Nanobody design against an Anaerolineaceae WGR domain-containing protein

This site on the WGR domain-containing protein from Anaerolineaceae posed a problem of mixed chemistry. Its strands carried greasy side chains among charged and polar ones, and a neighbouring loop exposed its backbone. A binder had to cover the nonpolar surface without stranding polar groups away from both water and a partner. All structures and binding changes described here were predicted by computation, and none was observed.

Target sequence: MHLPGERLCYNLSMLMIKFVPEQKMARFYEVHVQSTLLDSHAVVCTWGSIKNGYHRVRMIKTQSIDEAEKIAKRIIQKKTKKGYAEMGP

Starting nanobody: QVQLVESGGGLVQPGGSLRLSCAASRSISSFLRVGWYRQAPGKERESVASHFLGLITNYADSVKGRFTISRDNAKNTVYLQMNSLKPEDTAVYYCTTKERGAVDESWGQGTQVTVSS

Predicted starting complex, target first:
Amino acid sequence: MHLPGERLCYNLSMLMIKFVPEQKMARFYEVHVQSTLLDSHAVVCTWGSIKNGYHRVRMIKTQSIDEAEKIAKRIIQKKTKKGYAEMGP
Amino acid sequence: QVQLVESGGGLVQPGGSLRLSCAASRSISSFLRVGWYRQAPGKERESVASHFLGLITNYADSVKGRFTISRDNAKNTVYLQMNSLKPEDTAVYYCTTKERGAVDESWGQGTQVTVSS
Repeated sequence: MHLPGERLCYNLSMLMIKFVPEQKMARFYEVHVQSTLLDSHAVVCTWGSIKNGYHRVRMIKTQSIDEAEKIAKRIIQKKTKKGYAEMGP
Repeated sequence: QVQLVESGGGLVQPGGSLRLSCAASRSISSFLRVGWYRQAPGKERESVASHFLGLITNYADSVKGRFTISRDNAKNTVYLQMNSLKPEDTAVYYCTTKERGAVDESWGQGTQVTVSS
């Protein structure tokens, strides 16, 4: 059920991948902004190793979708500077 | 949340084959990970096979060369082809998925595979 005045279009989402040649490893990092119809906004980060199947999840609750998007963009920028390549939303 | 329904389990003789299917309620092309776990009586669950976005496939050492994970995006279905089955493969097999952005994995209810003469 959609409430009047809520945003309906999309949530920011980015999957990033980094190869670590010296360790023969492939890592991923995903950032996803969640915005629900009923309650809360959050940034959900999932990261780990592609090859061994383990991953971790972190949720950062925020007061608004604008705050969540700002945090997500900063995380994406930091990971890009560390050699992660953007794979797309 | 995505719903997962496994099928294809059953009783089979050692050396036989089975093909497990996992039908998903949503498109699987966007899932971060799809895979299969199994749990034998009295043992912890273990990962058997997984796909990361269809790009990388992982197998448990105990099943390499015998099991093959695959997918059919048009049917929203993930498969596990199990060949050269051994009694130690007896377990409940679970389909698992991790959607992009989700905190928790989704799990099916499982399908029993029994390998016995």

Residues are numbered sequentially along each chain, without an antibody numbering scheme. Every swap was in the binder, and each mutant was compared with the parent, meaning the best design up to that point.

For L53→F in CDR2 with E105→N in CDR3, the model predicted essentially unaltered binding. The phenylalanine rested on target L15 as the leucine had, while the asparagine only grazed target H55, which the glutamate had lain against. Binder R33 gained a hydrogen bond to the target S49 backbone and binder K98 a salt bridge to target E30, but gains and losses apparently cancelled. The parent was kept.

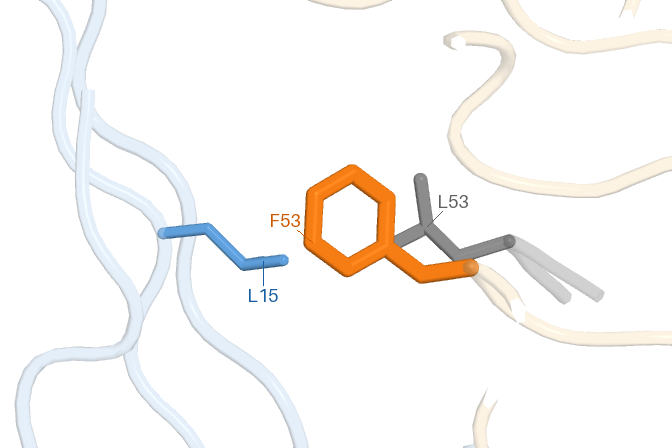
L53→F beside target L15, with the old side chain gray, the new one orange and target residues blue. In every panel, a dashed line is a polar contact in that particular model; the description keeps to bonds found in a majority of the models.

Relative to the parent, K98→T in CDR3 was predicted to bind worse. The lysine had only brushed target T46, H55 and V57, yet without it the model could not place the binder reliably. Those light contacts explained little, although a short, neutral threonine could not supply a positive charge near target E30. The swap was dropped.

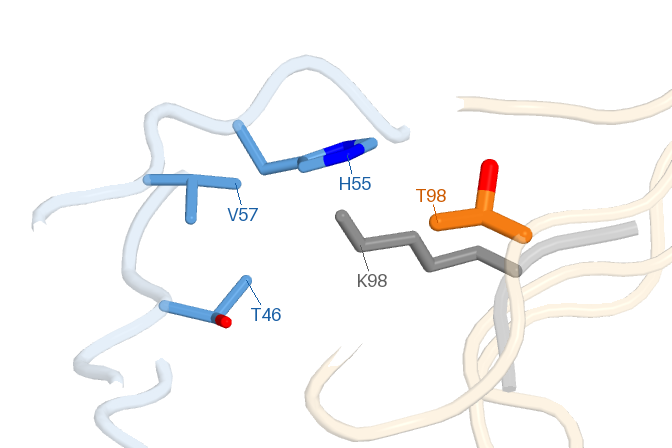
K98→T with target T46, H55 and V57.

What V103→I in CDR3 did to computed binding was essentially nothing. Valine had sat against target V44 and V57, and isoleucine kept V57 while trading V44 for M59. One hydrophobic contact seemed to stand in for another, and the valine stayed.

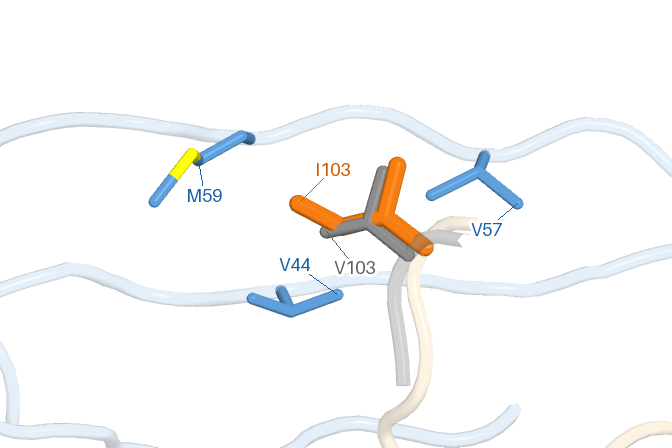
V103→I with target V44, V57 and M59.

Given N58→L in CDR2 and G101→F in CDR3, the mutant was expected to surpass the parent. Leucine gave up the asparagine's hydrogen bonds to the backbone of target I50 and K51, and instead leaned on those residues and F19. Phenylalanine kept the glycine's backbone hydrogen bond to target E30 and laid its ring against S13, E30 and H32.

The binder also shifted, bringing its R33 and Y37 against target N52 and losing hydrogen bonds to target G53 and S13. More buried surface was a plausible cause of the gain, though neither swap could be credited alone. This mutant became the parent.

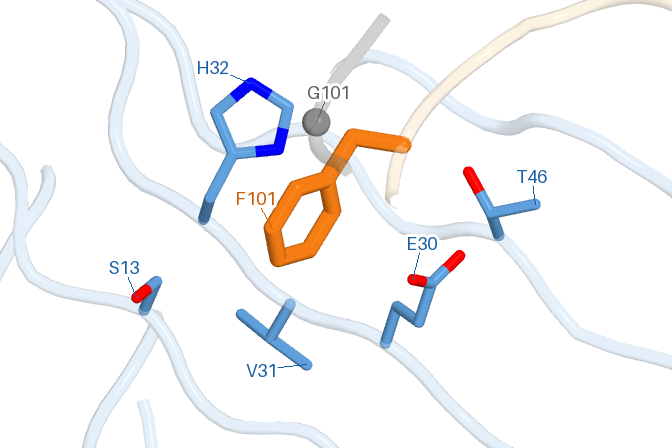
G101→F with target S13, E30, V31, H32 and T46.

The model's verdict on E105→R was severely impaired binding. The glutamate now lay against target G53, and the arginine mutant had no dependable docked position. The swap reversed a charge and lengthened the side chain, but the contacts did not show why this parent tolerated it so poorly. It was set aside.

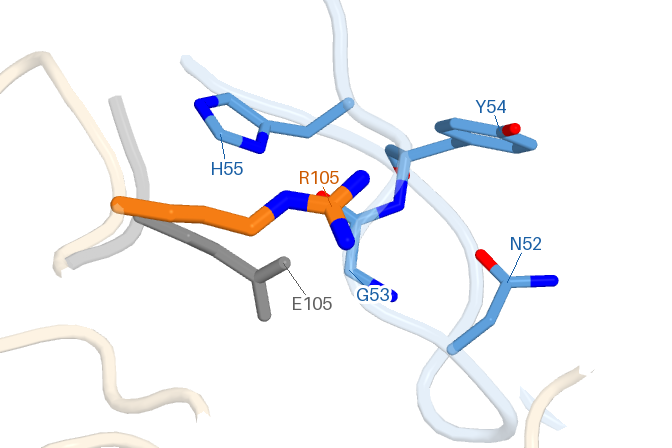
E105→R laid onto the earlier design's pose, with target N52, G53, Y54 and H55.

Compared with the parent, F52→Y in CDR2 probably bound worse, according to the model. Phenylalanine had nestled among target I17, F28 and I50. Tyrosine hydrogen-bonded to the backbone of target S49, I50 and N52 but kept only I50 of that greasy cluster. Binder S50 also lost its hydrogen bond to target I50, and binder I56 left target F19. Satisfying the hydroxyl seemingly cost more in packing than it returned, so F52 remained.

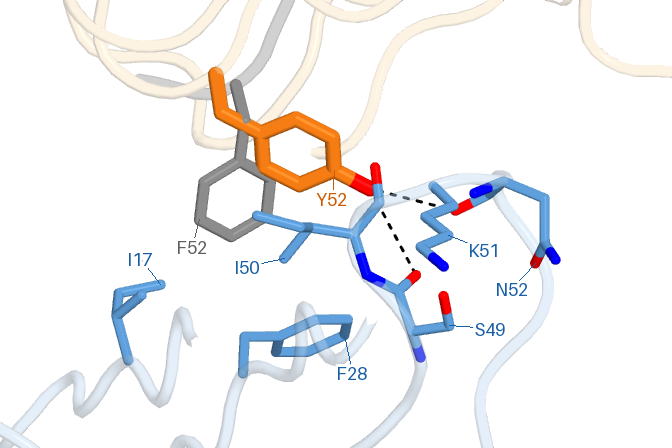
F52→Y with target I17, F28, S49, I50, K51 and N52.

The predicted effect of K98→L with R100→Y, both in CDR3, was to reduce binding greatly. Both original residues had formed salt bridges with target E30. The lysine had also lain along target F28 and H55, while the arginine touched L15 and hydrogen-bonded to the P89 backbone. The mutant could not be docked convincingly, perhaps because the target's carboxylate had lost both positive partners. Neither swap was kept.

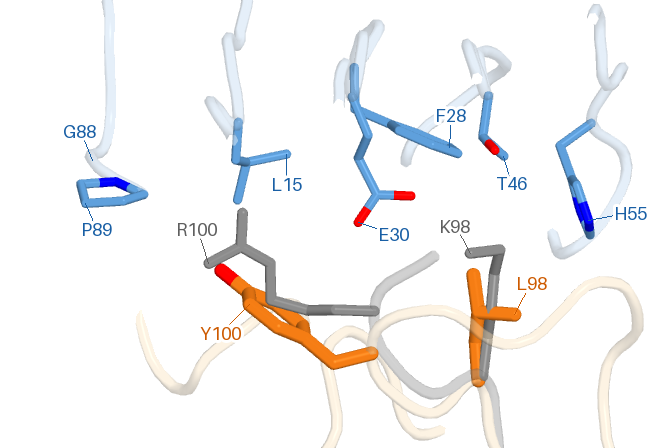
K98→L and R100→Y laid onto the earlier design's pose, with target L15, F28, E30, T46, H55 and P89.

With L32→R in CDR1 and R100→K in CDR3, the mutant was expected to fall far short of the parent. No trustworthy complex emerged. The first swap put a charge where leucine had covered target L15 and F28. The second kept a charge but removed the guanidinium group, which can donate hydrogen bonds in several directions, from between target E30 and P89. Either could have been responsible, and both were discarded.

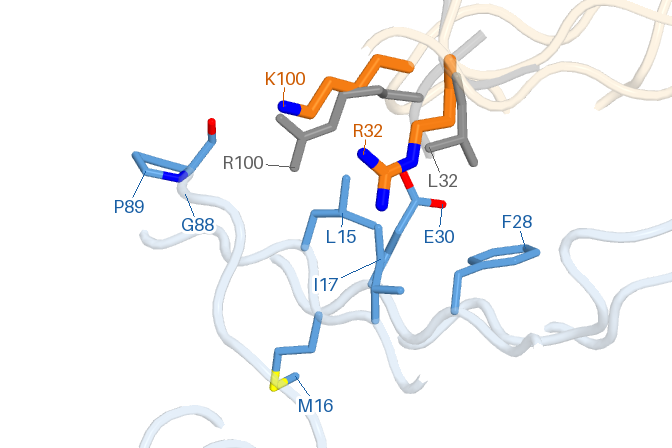
L32→R and R100→K laid onto the earlier design's pose, with target L15, F28, E30 and P89.

For F101→T, the model predicted badly impaired binding. The ring had spread over target S13, E30 and H32, and with threonine the binder's placement became uncertain. A small, branched side chain presumably could not cover the same surface. This lone swap suggested that the parent relied heavily on F101, which was retained.

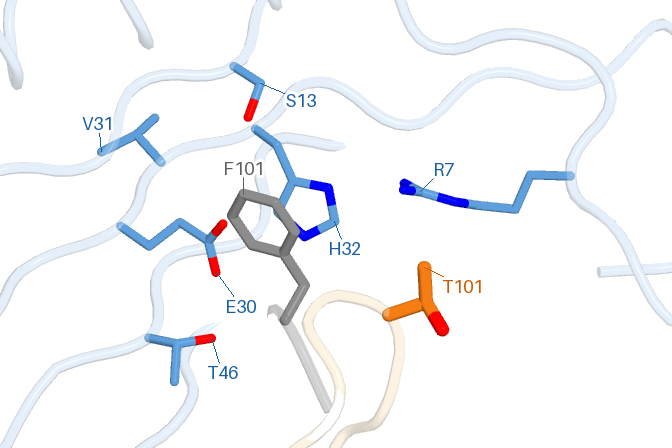
F101→T with target R7, S13, E30, V31, H32 and T46.

Relative to the parent, R33→N in CDR1 with E105→P was predicted to bind worse. Arginine had rested against target N52 and G53, whereas the shorter asparagine only skimmed them and I50. Proline preserved the contact with target G53, but binder S47 came away from N52. Looser coverage of this loop may have been the cost, though the proline's stiffer backbone could also have contributed. The parent stood.

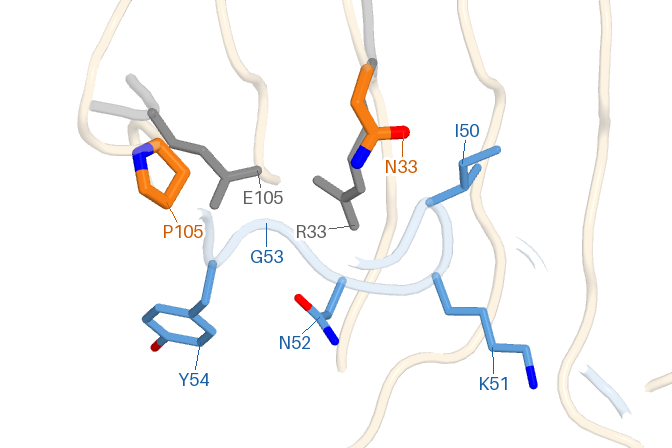
R33→N and E105→P with target I50, K51, N52, G53 and Y54.

What L32→F did to modelled binding was reduce it. Leucine had fitted against target L15 and F28, and the phenylalanine mutant did not settle into a credible complex. Since both side chains are hydrophobic, size or shape was the likelier difficulty. Leucine was kept.

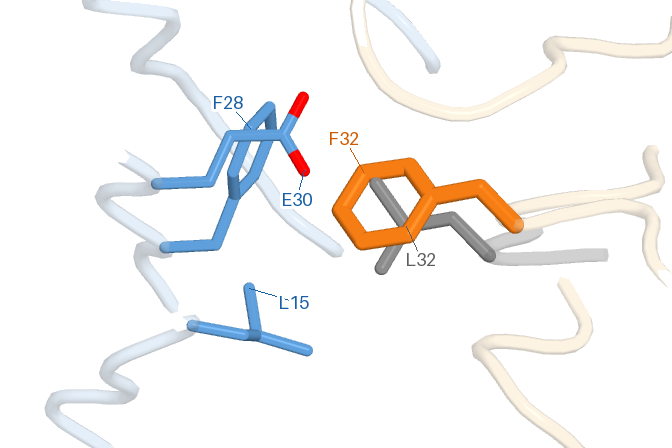
L32→F with target L15, F28 and E30.

Given R33→K and F101→H, the mutant was expected to fall short of the parent. Its position on the target was unresolved, leaving the former contacts with target N52 and G53, and with S13, E30 and H32, in doubt. Keeping a positive charge at one position and a ring at the other was apparently not enough. Neither swap was carried forward.

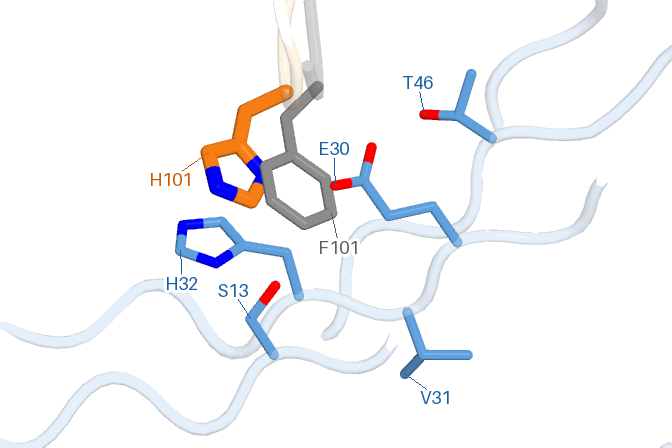
F101→H with target S13, E30, V31, H32 and T46.

For R33→Y, the model predicted improved binding. Where arginine had lain against target N52 and G53, tyrosine reached F28 and hydrogen-bonded to the G53 backbone. Binder Y37 met target G53, binder F101 reached target L15, and binder E105 formed a hydrogen bond with target H55, although some contacts with target I50 and N52 lapsed. A ring tipped with a hydroxyl appeared to suit this border between greasy surface and exposed backbone. The mutant became the parent.

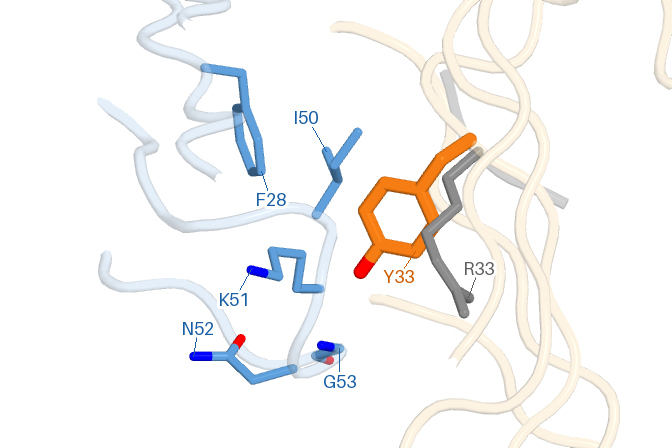
R33→Y with target F28, I50, K51, N52 and G53.

Against that parent, L58→N with E105→R probably bound better, by the model's estimate. The restored asparagine replaced a nonpolar contact with target I50 by a hydrogen bond to its backbone. Arginine lost the glutamate's hydrogen bond to target H55 and only brushed G53, Y54 and H55. Binder I56 regained target I50, while binder Y37 left N52 and G53.

These contacts did not clearly account for the gain. E105→R had fared very badly before, so its effect seemed to depend on its company, now including Y33 and N58. Both swaps were carried forward.

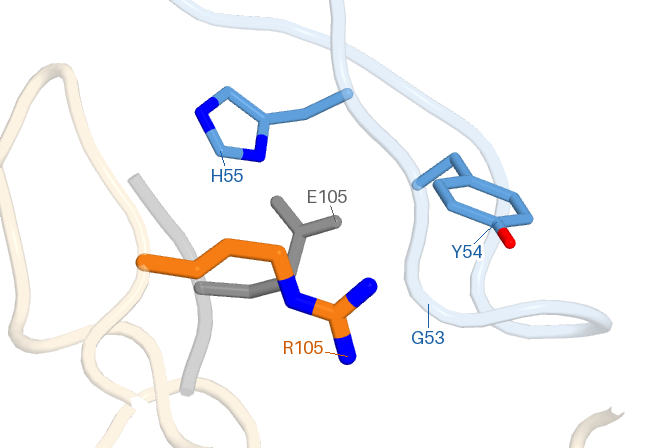
E105→R with target G53, Y54 and H55.

The computed effect of V34→I in CDR1 with E99→R in CDR3 was to improve binding. Neither position touched the target consistently, before or after. Elsewhere, binder Y33 and S50 gained hydrogen bonds to the backbone of target N52 and K51 respectively, and binder K98 came against target F28. The benefit was presumably indirect, through loop shape or overall charge, and could not be assigned to either swap. This mutant became the parent.

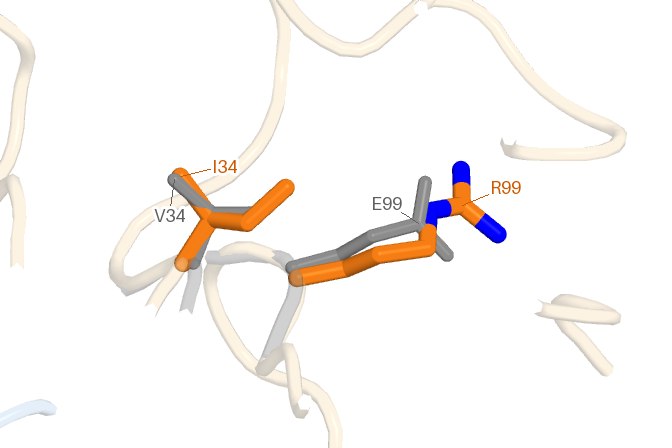
V34→I and E99→R, with no target residue close enough to be drawn.

With S50→P in CDR2 and R105→Q, the mutant was expected to fall short of the parent. Proline touched target I50 but, having no donor group, could not keep the serine's hydrogen bond to the K51 backbone. Glutamine hydrogen-bonded to the target G53 backbone, where arginine had lain against G53 and H55. Binder Y33 and S47 both left target N52, a loosening that new contacts with target F28 and G53 apparently did not repay. Both swaps were dropped.

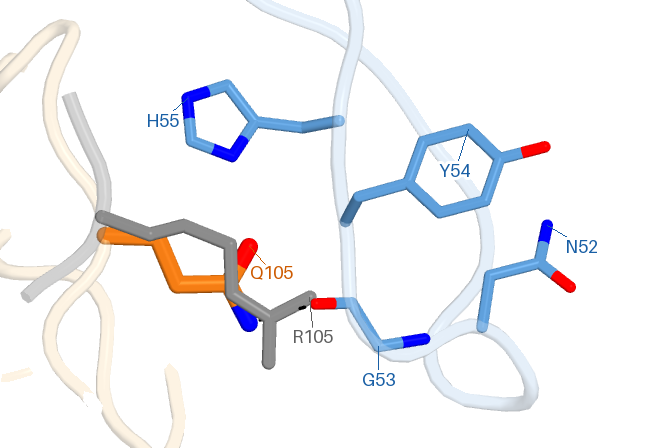
R105→Q with target N52, G53, Y54 and H55.

For K98→Y with F101→H, the model predicted severely impaired binding. Tyrosine kept the lysine's contacts with target F28, T46 and H55 and added a hydrogen bond to T46, but lost the salt bridge to E30. Histidine hydrogen-bonded to target S13 and E30 but gave up the phenylalanine's reach to M14, L15, V31 and P89. Binder R100 took up a salt bridge with target E30, and binder V103 left target V57. The new polar bonds seemed a poor exchange for the lysine's charge and the broad ring contact, and the parent was kept.

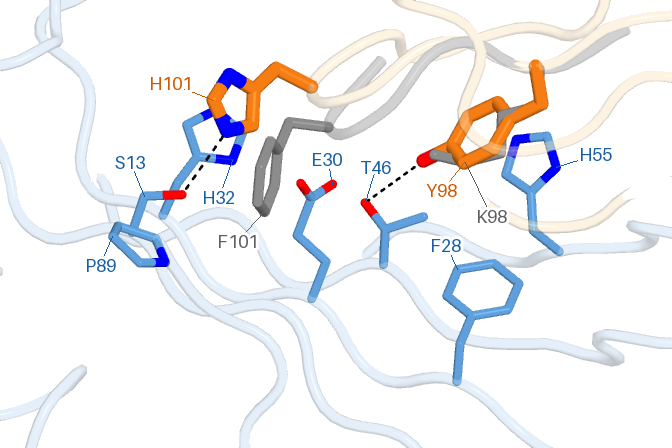
K98→Y and F101→H with target S13, F28, E30, H32, T46, H55 and P89.

The best design overall was therefore the mutant that introduced V34→I and E99→R. It also carried R33→Y, G101→F and E105→R, with position 58 back at asparagine. It was predicted to bind far better than the starting nanobody, and its interface was modelled with confidence.

Final nanobody: QVQLVESGGGLVQPGGSLRLSCAASRSISSFLYIGWYRQAPGKERESVASHFLGLITNYADSVKGRFTISRDNAKNTVYLQMNSLKPEDTAVYYCTTKRRFAVDRSWGQGTQVTVSS

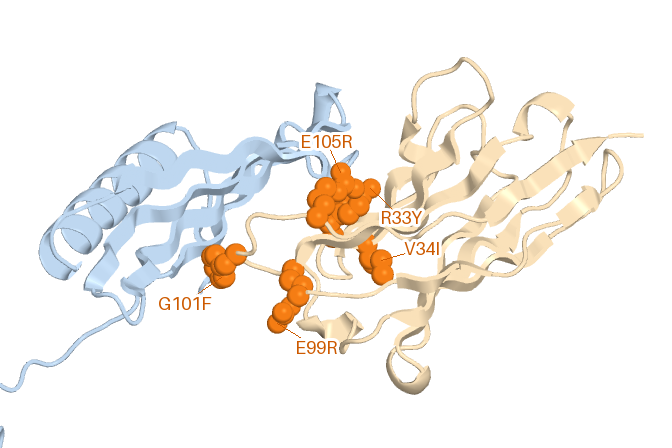
The final complex, with the target pale blue, the binder pale orange and side chains that differ from the start as orange spheres.

The predictions favored a binder that covered the target's strands with well-fitted nonpolar side chains: L32 on target L15 and F28, F52 among target I17, F28 and I50, and F101 across the patch around target S13, E30 and H32. They also favored a long, positive side chain at binder 98, paired with target E30. Binder R100, which finally bonded to the backbone of target G88 and P89, was only ever replaced alongside another swap, so the case for it was less direct.

Along the target loop from I50 to G53, the predictions favored tyrosine at binder 33, with hydrogen bonds from binder Y33, Y37 and S50 to the exposed backbone. Binder positions 53 and 103 appeared to accept other hydrophobic residues, while 58 and 105 needed judging in context, and I34 and R99 were supported only as a pair. The changes to avoid, on these predictions, were a bulkier residue at 32, a hydroxyl on the ring at 52, loss of the charge at 98, and a smaller or more polar residue at 101, even where the exchange offered extra hydrogen bonds.